A nanobody against an SMI1/KNR4 family protein

The starting design was a nanobody set against an SMI1/KNR4 family protein from Burkholderiales, possibly a single domain of it. Every structure and binding change here came from computation, not experimental observation.

Target: MESEHFSGWHLNDGASDQAIAKLKKQLSFSLPTDYLSFLREHDGGEGFLGQNYLMLWKAEELVTFNREYEVSEYAPGLFLFGSDGGGEAYAFDTRSSSMNVVRVPFIGMDLAYATPIANGFSQFLSVLTL

Starting nanobody, numbered sequentially: EVQLVESGGGLVQPGGSLRLSCAASDYDISDAELGWYRQAPGKGREFVAAINEDRSPRYADSVKGRFTISRDNSKNTVYLQMNSLRAEDTAVYYCAAVFGSPLEKIYWGQGTQVTVSS

A model of the two together, with the target as the first chain:
């Protein structure tokens, strides 16, 4: 999964066990295991997947950024984990059991403007690569 | 640091028009998501309009057909043309911008007052 997607990326070192535990403790839902594995290997990073620029945030930034963008107010149920670098965020839809990935604008964020992308983090990476 | 400065607010009669401007400094808006929000007294800040690099504007239902967002990248400025103004449009209007890496946060202007009163 990981290495074939991230050629040419700027990848951070893995998140510490303490950072992952703190993140989990702050959340009322479980993050997908493939996403948590990614964070343990690389605490976010940025680069291109095919023609799509992707920024994946650090574990320690996730809760803060979701608060700063007021996601619970404007798009309840979404949990943002990154962006396209051009004003669109990528989010898990925590309302679904599969933790589907959607794309939603930062400005004017609303569930009505959320675009389905994939049925999970690993598929999301594959979809953006095409 | 990015600064956003709104202008063009004022007092206007119902049915009137105003044009708001928001000039950005210290960063090029060409790659930014830009928008307008408003806040009426005792209410939360609500979305009004957004424009992004692909120029597919979006509007809150309450302003659709009356307001038009636009941008002039050569002037580093975003605009809100407000027509057919109503009393319920009375609010402080805020410009907002989201820039990509390395500026992963929302920037707000200081706000400009729009008052629609007969």
């Amino acid at each position: 999964m990981e290495s074939e997607h991230f050629s040419g990326w700027h990848l951070n070192d893995g998140a510490s066990d303490q950072a992952i535990a703190k993140l989990k403790k702050q959340l009322s839902f479980s993050l997908p295991t493939d996403y948590l594995s990614f964070l343990r290997e690389h605490d976010g990073g940025e680069g291109f997947l095919g023609q799509n620029y992707l920024m994946l945030w650090k574990a320690e930034e996730l809760v803060t950024f979701n608060r700063e963008y007021e996601v619970s107010e404007y798009a309840p149920g979404l949990f943002l984990f990154g962006s396209d670098g051009g004003g669109e965020a990528y989010a898990f839809d925590t309302r679904s059991s599969s933790m589907n990935v959607v794309r939603v604008p930062f400005i004017g964020m609303d569930l009505a403007y959320a675009t389905p992308i994939a049925n999970g983090f690993s598929q999301f990476l594959s979809v953006l690569t095409l | 640091e990015v600064q956003l400065v709104e202008s063009g607010g004022g007092l206007v009669q119902p049915g009137g028009s105003l044009r708001l401007s928001c000039a950005a400094s210290d960063y090029d808006i060409s790659d930014a998501e830009l928008g307008w929000y408003r806040q009426a007294p005792g209410k939360g800040r609500e979305f009004v309009a957004a424009i992004n690099e692909d120029r597919s504007p979006r509007y809150a239902d309450s302003v659709k057909g009356r307001f038009t967002i636009s941008r002039d990248n050569s002037k580093n400025t975003v605009y809100l043309q407000m027509n057919s103004l109503r009393a319920e449009d009375t609010a402080v209007y805020y410009c907002a911008a989201v820039f990509g890496s390395p500026l992963e946060k929302i920037y707000w202007g200081q706000g400009t007052q729009v008052t629609v009163s007969s």

The nanobody sat around a target loop, with Glu33, Phe47, Ala50 and Val98 against its Ile107. Nanobody Arg58 and Tyr37 hydrogen-bonded to that loop's backbone, while CDR3 reached target Trp57 and Tyr69. Each round mutated the baseline, the best design so far.

Round 1. With Asp31 to Ile and Ala96 to Pro, predicted affinity fell below the baseline's. In CDR1, Asp31 had grazed target Gly86, and isoleucine found no steady partner. In CDR3, Pro96 rested against target Ile107, which alanine had only brushed. These contacts did not explain the decline.

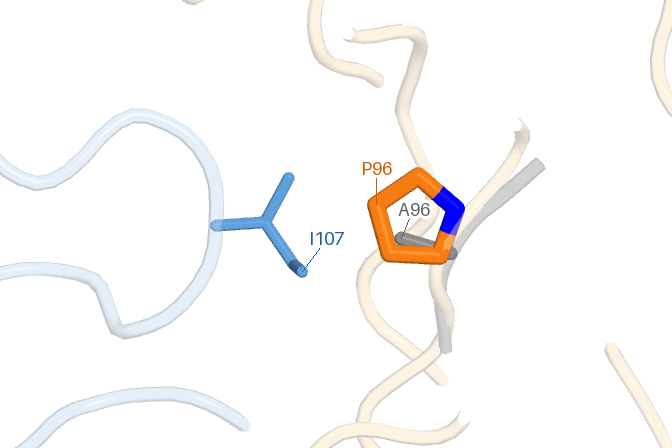
Ala96 to Pro beside target Ile107, with the old side chain gray, the new one orange and the target blue. These views use one predicted model apiece and draw its polar contacts as dashes; the text counts only contacts that most of the models share.

Round 2. Calculations indicated that Arg58 to Lys, Ala96 to Pro and Glu104 to Arg strongly disfavored complex formation. No reliable pose emerged. Arg58, in CDR2, had lain against target Pro105 and bonded to the Ile107 backbone, and Glu104, in CDR3, had touched target Trp57. Either role may have been disrupted.

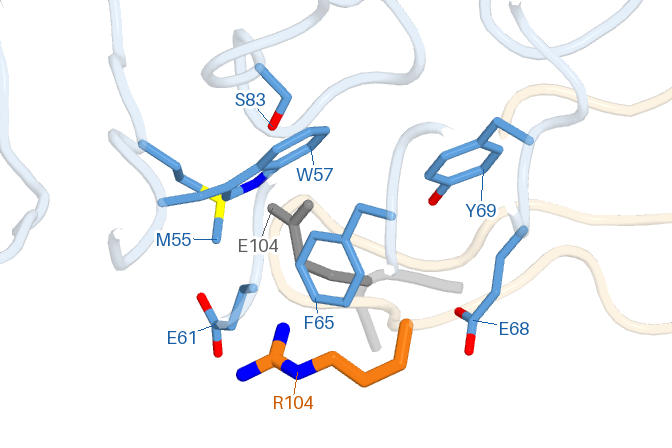
Glu104 to Arg, overlaid on the earlier pose, near target Trp57, Phe65 and Tyr69.

Round 3. The variant carrying Gly35 to Ala and Ser101 to Asp was modelled as a much weaker binder. It had no convincing placement. The original residues had skimmed target Ile107 and Met55, respectively, so added bulk or charge may have been hard to accommodate.

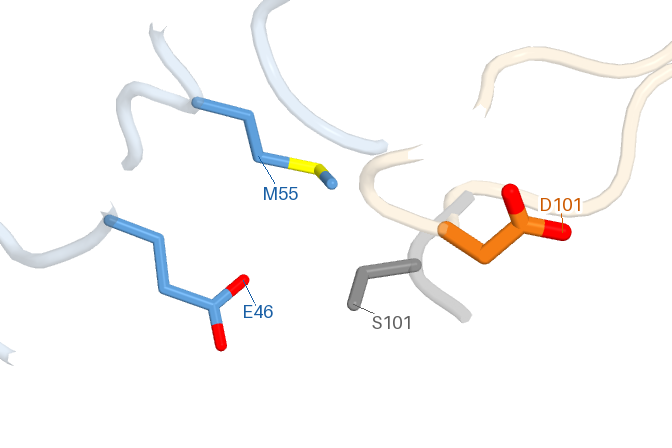
Ser101 to Asp, overlaid on the earlier pose, near target Glu46 and Met55.

Round 4. For predicted binding, Glu104 to Trp with Lys105 to Val was detrimental. Trp104 traded target Trp57 for Met55 and Phe106 and made a backbone hydrogen bond to Tyr69. Val105 lost lysine's backbone bond to that tyrosine. The new aromatic packing apparently did not compensate for the rearrangement.

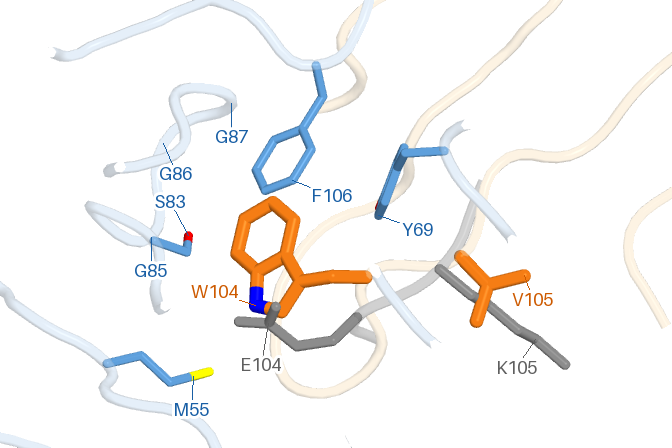
Glu104 to Trp and Lys105 to Val, with target Met55, Tyr69 and Phe106.

Round 5. With Gly35 to His, Arg58 to Asp and Ala96 to Pro, computed affinity was about the same. The pose, however, changed. His35 hydrogen-bonded to target Glu46, Asp58 left the Ile107 loop to bond with target His10, and Pro96 had no steady contact. The baseline was retained.

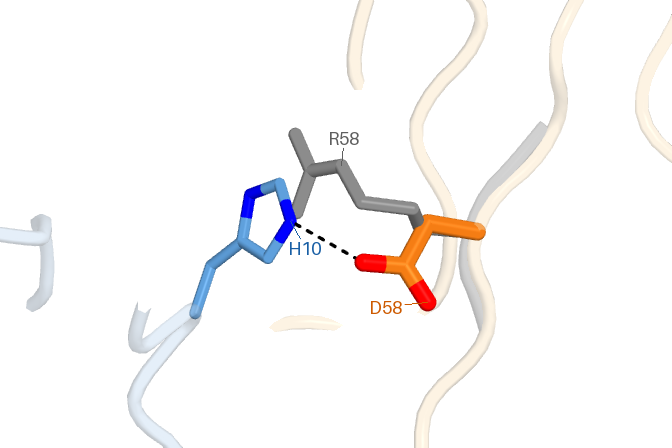
Arg58 to Asp beside target His10, with the old binder overlaid on the new pose.

Round 6. Ala97 to Met, Glu104 to Tyr and Lys105 to Val were calculated to disfavor the complex heavily. No pose could be trusted. Ala97 had only grazed target Ile107, but replacing the other two again put CDR3's contacts with target Trp57 and Tyr69 at risk.

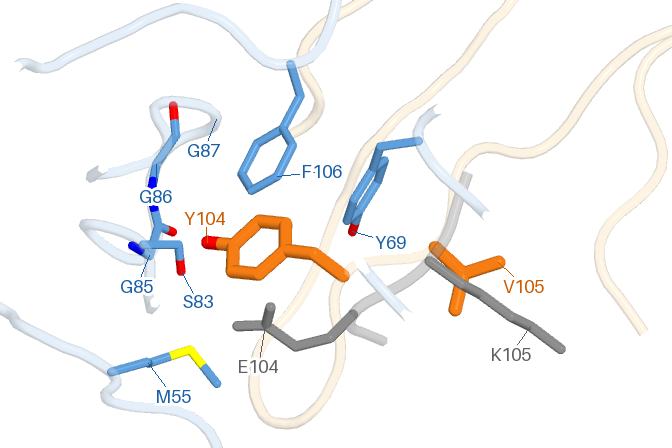
Glu104 to Tyr and Lys105 to Val, with target Met55, Tyr69 and Phe106.

Round 7. Asp31 to Tyr, Leu34 to Tyr and Ala50 to Thr gave a far weaker predicted binder. Its placement was uncertain. Asp31 had skimmed target Gly86 and Leu34 target Ile107, against which Ala50 had packed. All three side chains grew, so crowding was a plausible cause.

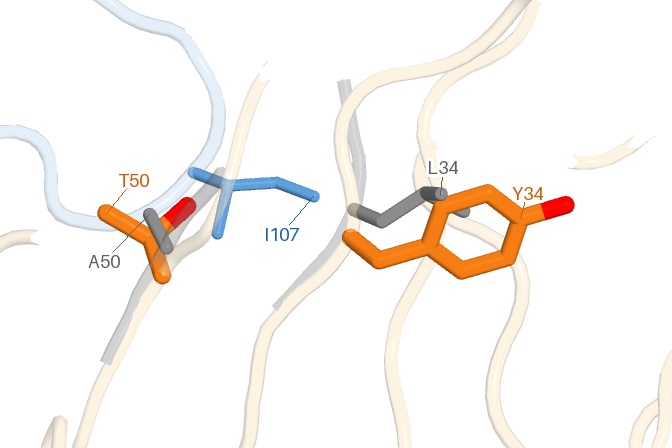
Ala50 to Thr and Leu34 to Tyr around target Ile107.

Round 8. Arg58 to Tyr with Ala97 to Glu was very detrimental to modelled binding. No dependable pose was found. Tyrosine may have failed to reproduce arginine's bond to the target Ile107 backbone, while glutamate introduced charge at a position bordering that hydrophobic residue.

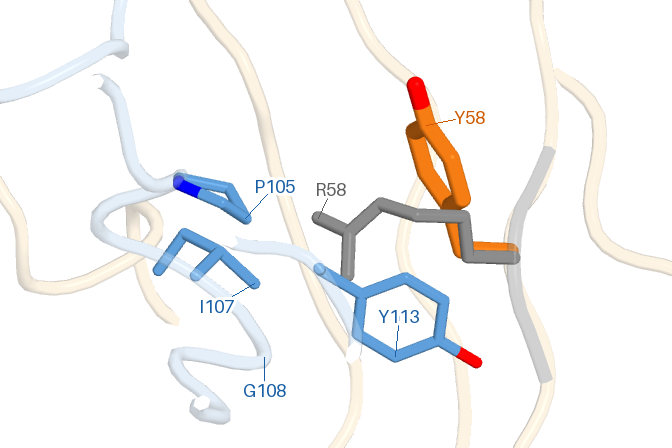
Arg58 to Tyr, overlaid on the earlier pose, near target Pro105, Ile107 and Tyr113.

Round 9. With Gly35 to Asp, Asn52 to Leu and Ala96 to Ile, expected affinity dropped sharply. The complex had no clear arrangement. Asn52 had brushed target Glu88, and the other two target Ile107. Space around that isoleucine may have been limited. The starting design remained the baseline.

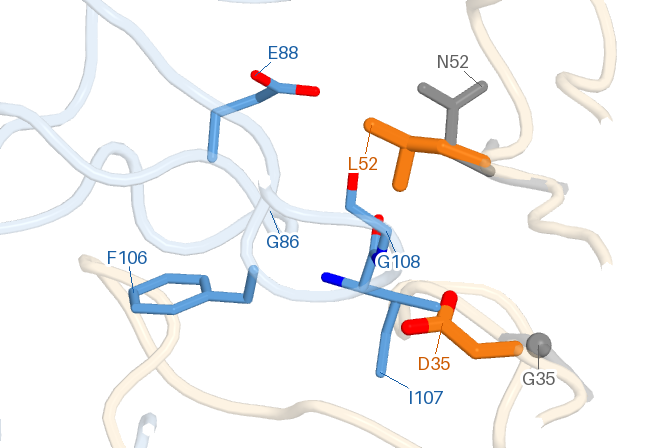
Gly35 to Asp and Asn52 to Leu, overlaid on the earlier pose, near target Glu88 and Ile107.

Round 10. Calculations indicated that Val98 to Lys and Ser101 to Phe favored complex formation. Lys98 kept valine's packing on target Phe106 and Ile107, gave up Tyr69, and hydrogen-bonded to the Gly86 backbone. Lysine can lay its hydrocarbon stem along nonpolar groups while its tip reaches a carbonyl. Where serine had grazed target Met55, Phe101 pressed on Glu46, Tyr53 and Met55 and bonded backbone to backbone with Gly85. Although nanobody Ala50 lost its packing on Ile107, both mutations entered the baseline, their contributions unseparated.

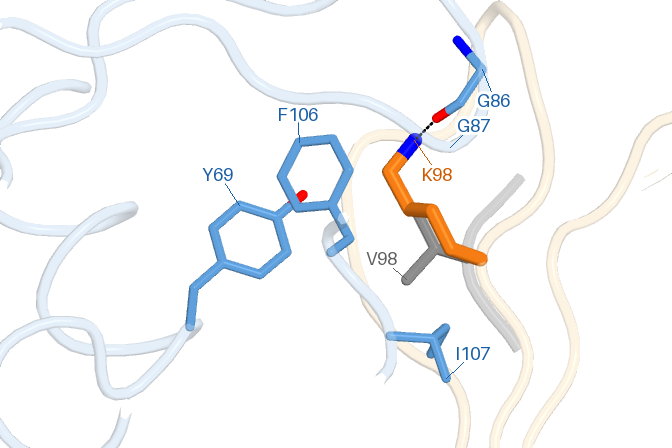
Val98 to Lys, with target Gly86, Phe106 and Ile107.

Round 11. The variant with Glu33 to Val, Leu103 to Pro and Lys105 to Gly was modelled as a stronger binder. Val33 packed on target Ile107 as glutamate had, perhaps suiting it better for being nonpolar. Position 103 still had no steady contact, and Gly105 preserved the backbone bond to target Tyr69. That tyrosine gained packing from Lys98 and Glu104, plus a hydrogen bond from the latter, while Phe101 lost target Glu46, Met55 and Gly85. Proline and glycine may have reshaped CDR3. All three mutations were carried forward.

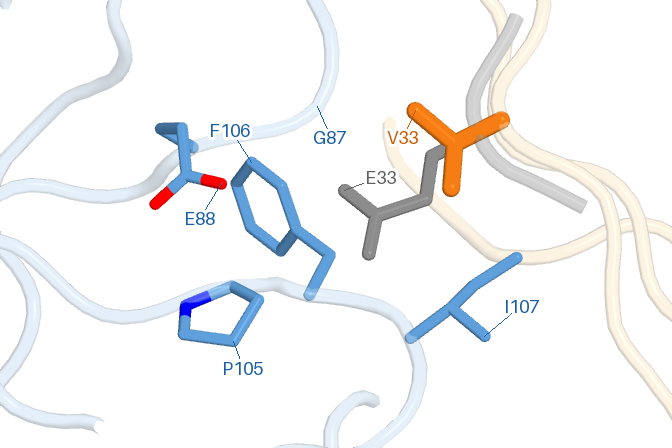
Glu33 to Val, with target Gly87, Glu88 and Ile107.

Round 12. Gly35 to Ser, Lys98 to Arg and Ile106 to Val together harmed predicted binding. The pose changed, and all three positions left target Ile107. Arg98 formed a salt bridge with target Glu46 and touched Met55, Val106 met target Tyr53 and Gly85, and Ser35 had no steady partner. Conservative substitutions had not conserved the interface.

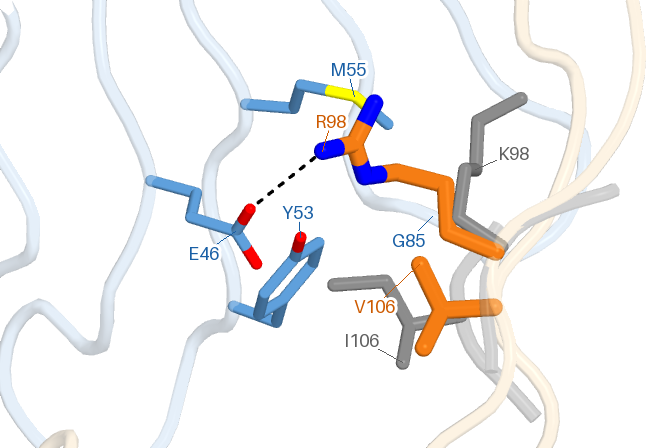
Lys98 to Arg and Ile106 to Val near target Glu46, Tyr53 and Met55, with the old binder overlaid on the new pose.

Round 13. With Arg58 to Lys and Ile106 to Leu, computed affinity was lower. Leu106 kept the packing on target Tyr69 and Ile107, but Lys58 lost the bond to the Ile107 backbone and only grazed Pro105 and Tyr113. Arginine's longer reach and flat tip probably fitted this pose better. Elsewhere, nanobody Arg45 lost its salt bridge to target Glu70, Lys98 left target Tyr69, and nanobody Arg55 approached the like-charged target Arg103.

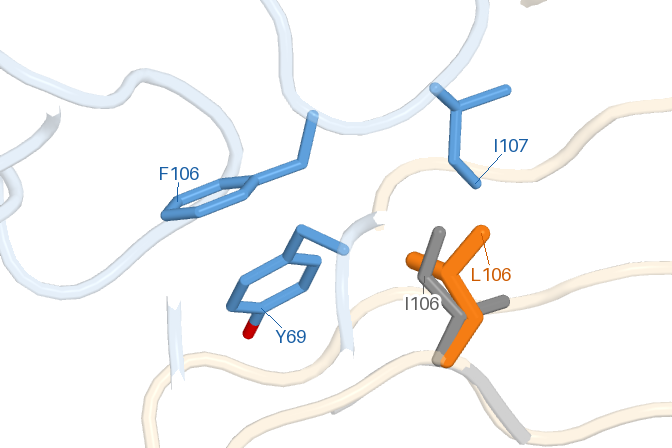
Ile106 to Leu, with target Tyr69, Phe106 and Ile107.

Round 14. Leu34 to Val, Gly35 to Tyr and Lys98 to Glu were calculated to disfavor the complex. In a different pose, Val34 had no steady contact, Tyr35 bonded to target Glu46, and Glu98 lay against target Met55, abandoning Gly86 and Ile107. Every variant replacing Gly35 had now changed the pose or left it uncertain, though always alongside other mutations.

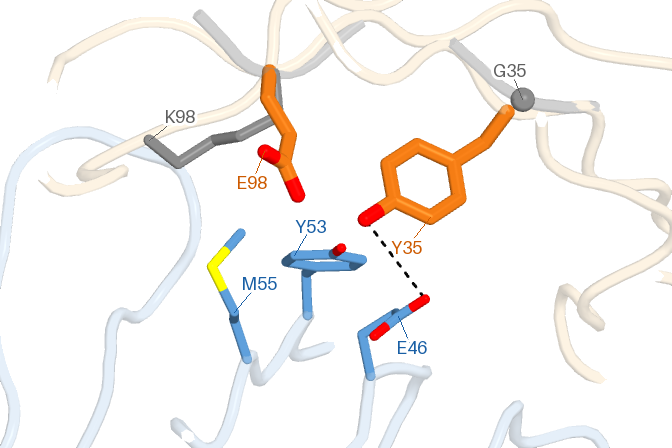
Lys98 to Glu and Gly35 to Tyr near target Glu46, Tyr53 and Met55, with the old binder overlaid on the new pose.

Round 15. Asn52 to Asp, Arg55 to Gly and Lys98 to Leu produced a weaker predicted binder. Position 52 remained without a steady partner, and Gly55, in CDR2, forfeited arginine's salt bridge to target Glu88. Leu98 still packed on target Phe106 and Ile107 but could not supply lysine's bond to Gly86. Phe101 regained target Met55, while Glu104 lost Trp57 and Tyr69. The missing polar links likely mattered.

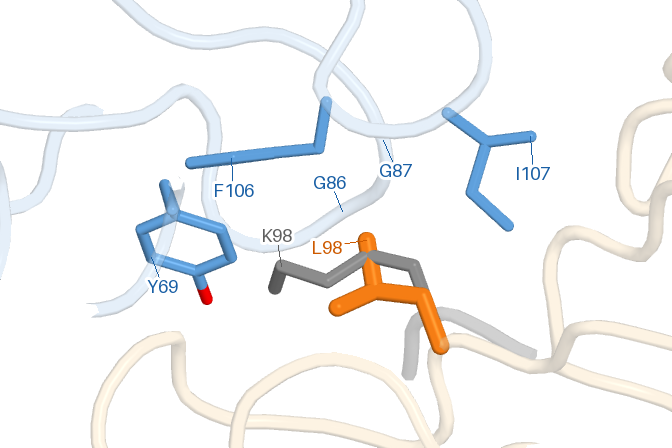
Lys98 to Leu, with target Gly86, Phe106 and Ile107.

Round 16. For modelled binding, Val33 to Leu, Arg55 to Ile and Gly105 to Pro were severely detrimental. Leu33 kept target Ile107 and added Gly87, but Ile55 lost the Glu88 salt bridge and Pro105 the Tyr69 backbone bond. Rigid proline may have distorted CDR3: nanobody residues 101 to 103 picked up target Gly85 and Phe65, while Lys98 lost its Gly86 bond and Glu104 left Trp57 and Phe65.

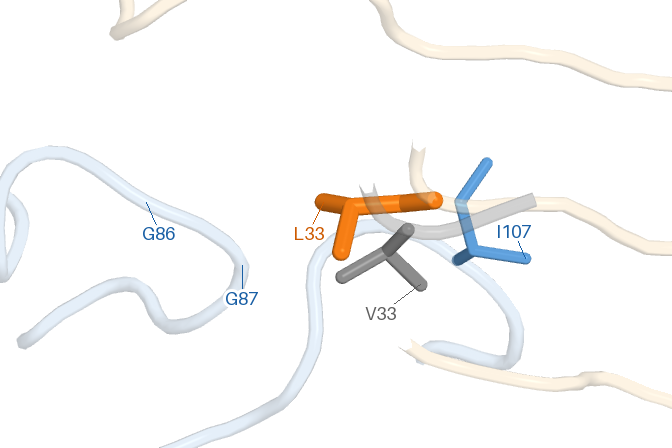
Val33 to Leu, with target Gly86, Gly87 and Ile107.

The best design came from round 11 and carried Glu33 to Val, Val98 to Lys, Ser101 to Phe, Leu103 to Pro and Lys105 to Gly. It was predicted to bind far better than the start, with a confidently modelled interface.

Final nanobody: EVQLVESGGGLVQPGGSLRLSCAASDYDISDAVLGWYRQAPGKGREFVAAINEDRSPRYADSVKGRFTISRDNSKNTVYLQMNSLRAEDTAVYYCAAKFGFPPEGIYWGQGTQVTVSS

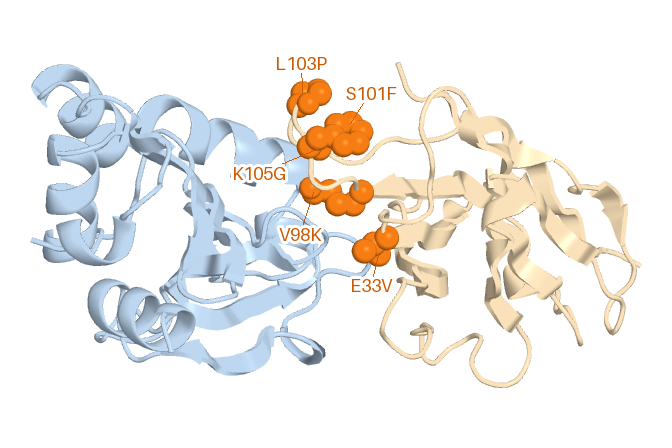
The final complex, with the target pale blue, the nanobody pale orange and side chains differing from the start as orange spheres.

What did this target want? The predictions favored nonpolar packing around its Ile107, supplied by nanobody Val33, Tyr37, Phe47 and Ile106, with Tyr37, Arg58 and Lys98 hydrogen-bonding to the target backbone at Gly108, Ile107 and Gly86, respectively. Positions 58 and 98 seemed best served by long side chains that both packed and donated hydrogen bonds. Target Tyr69 was held by Glu104 and the backbone of Gly105, while nanobody Arg45 and Arg55 paired with target Glu70 and Glu88.

The predictions argued against adding a side chain at nanobody position 35, aromatics at 104, valine or proline at 105, and removing the positive charge at 55. Even arginine and lysine appeared not to be interchangeable at 58 and 98. Because mutations always came in groups, each of these preferences remained an inference.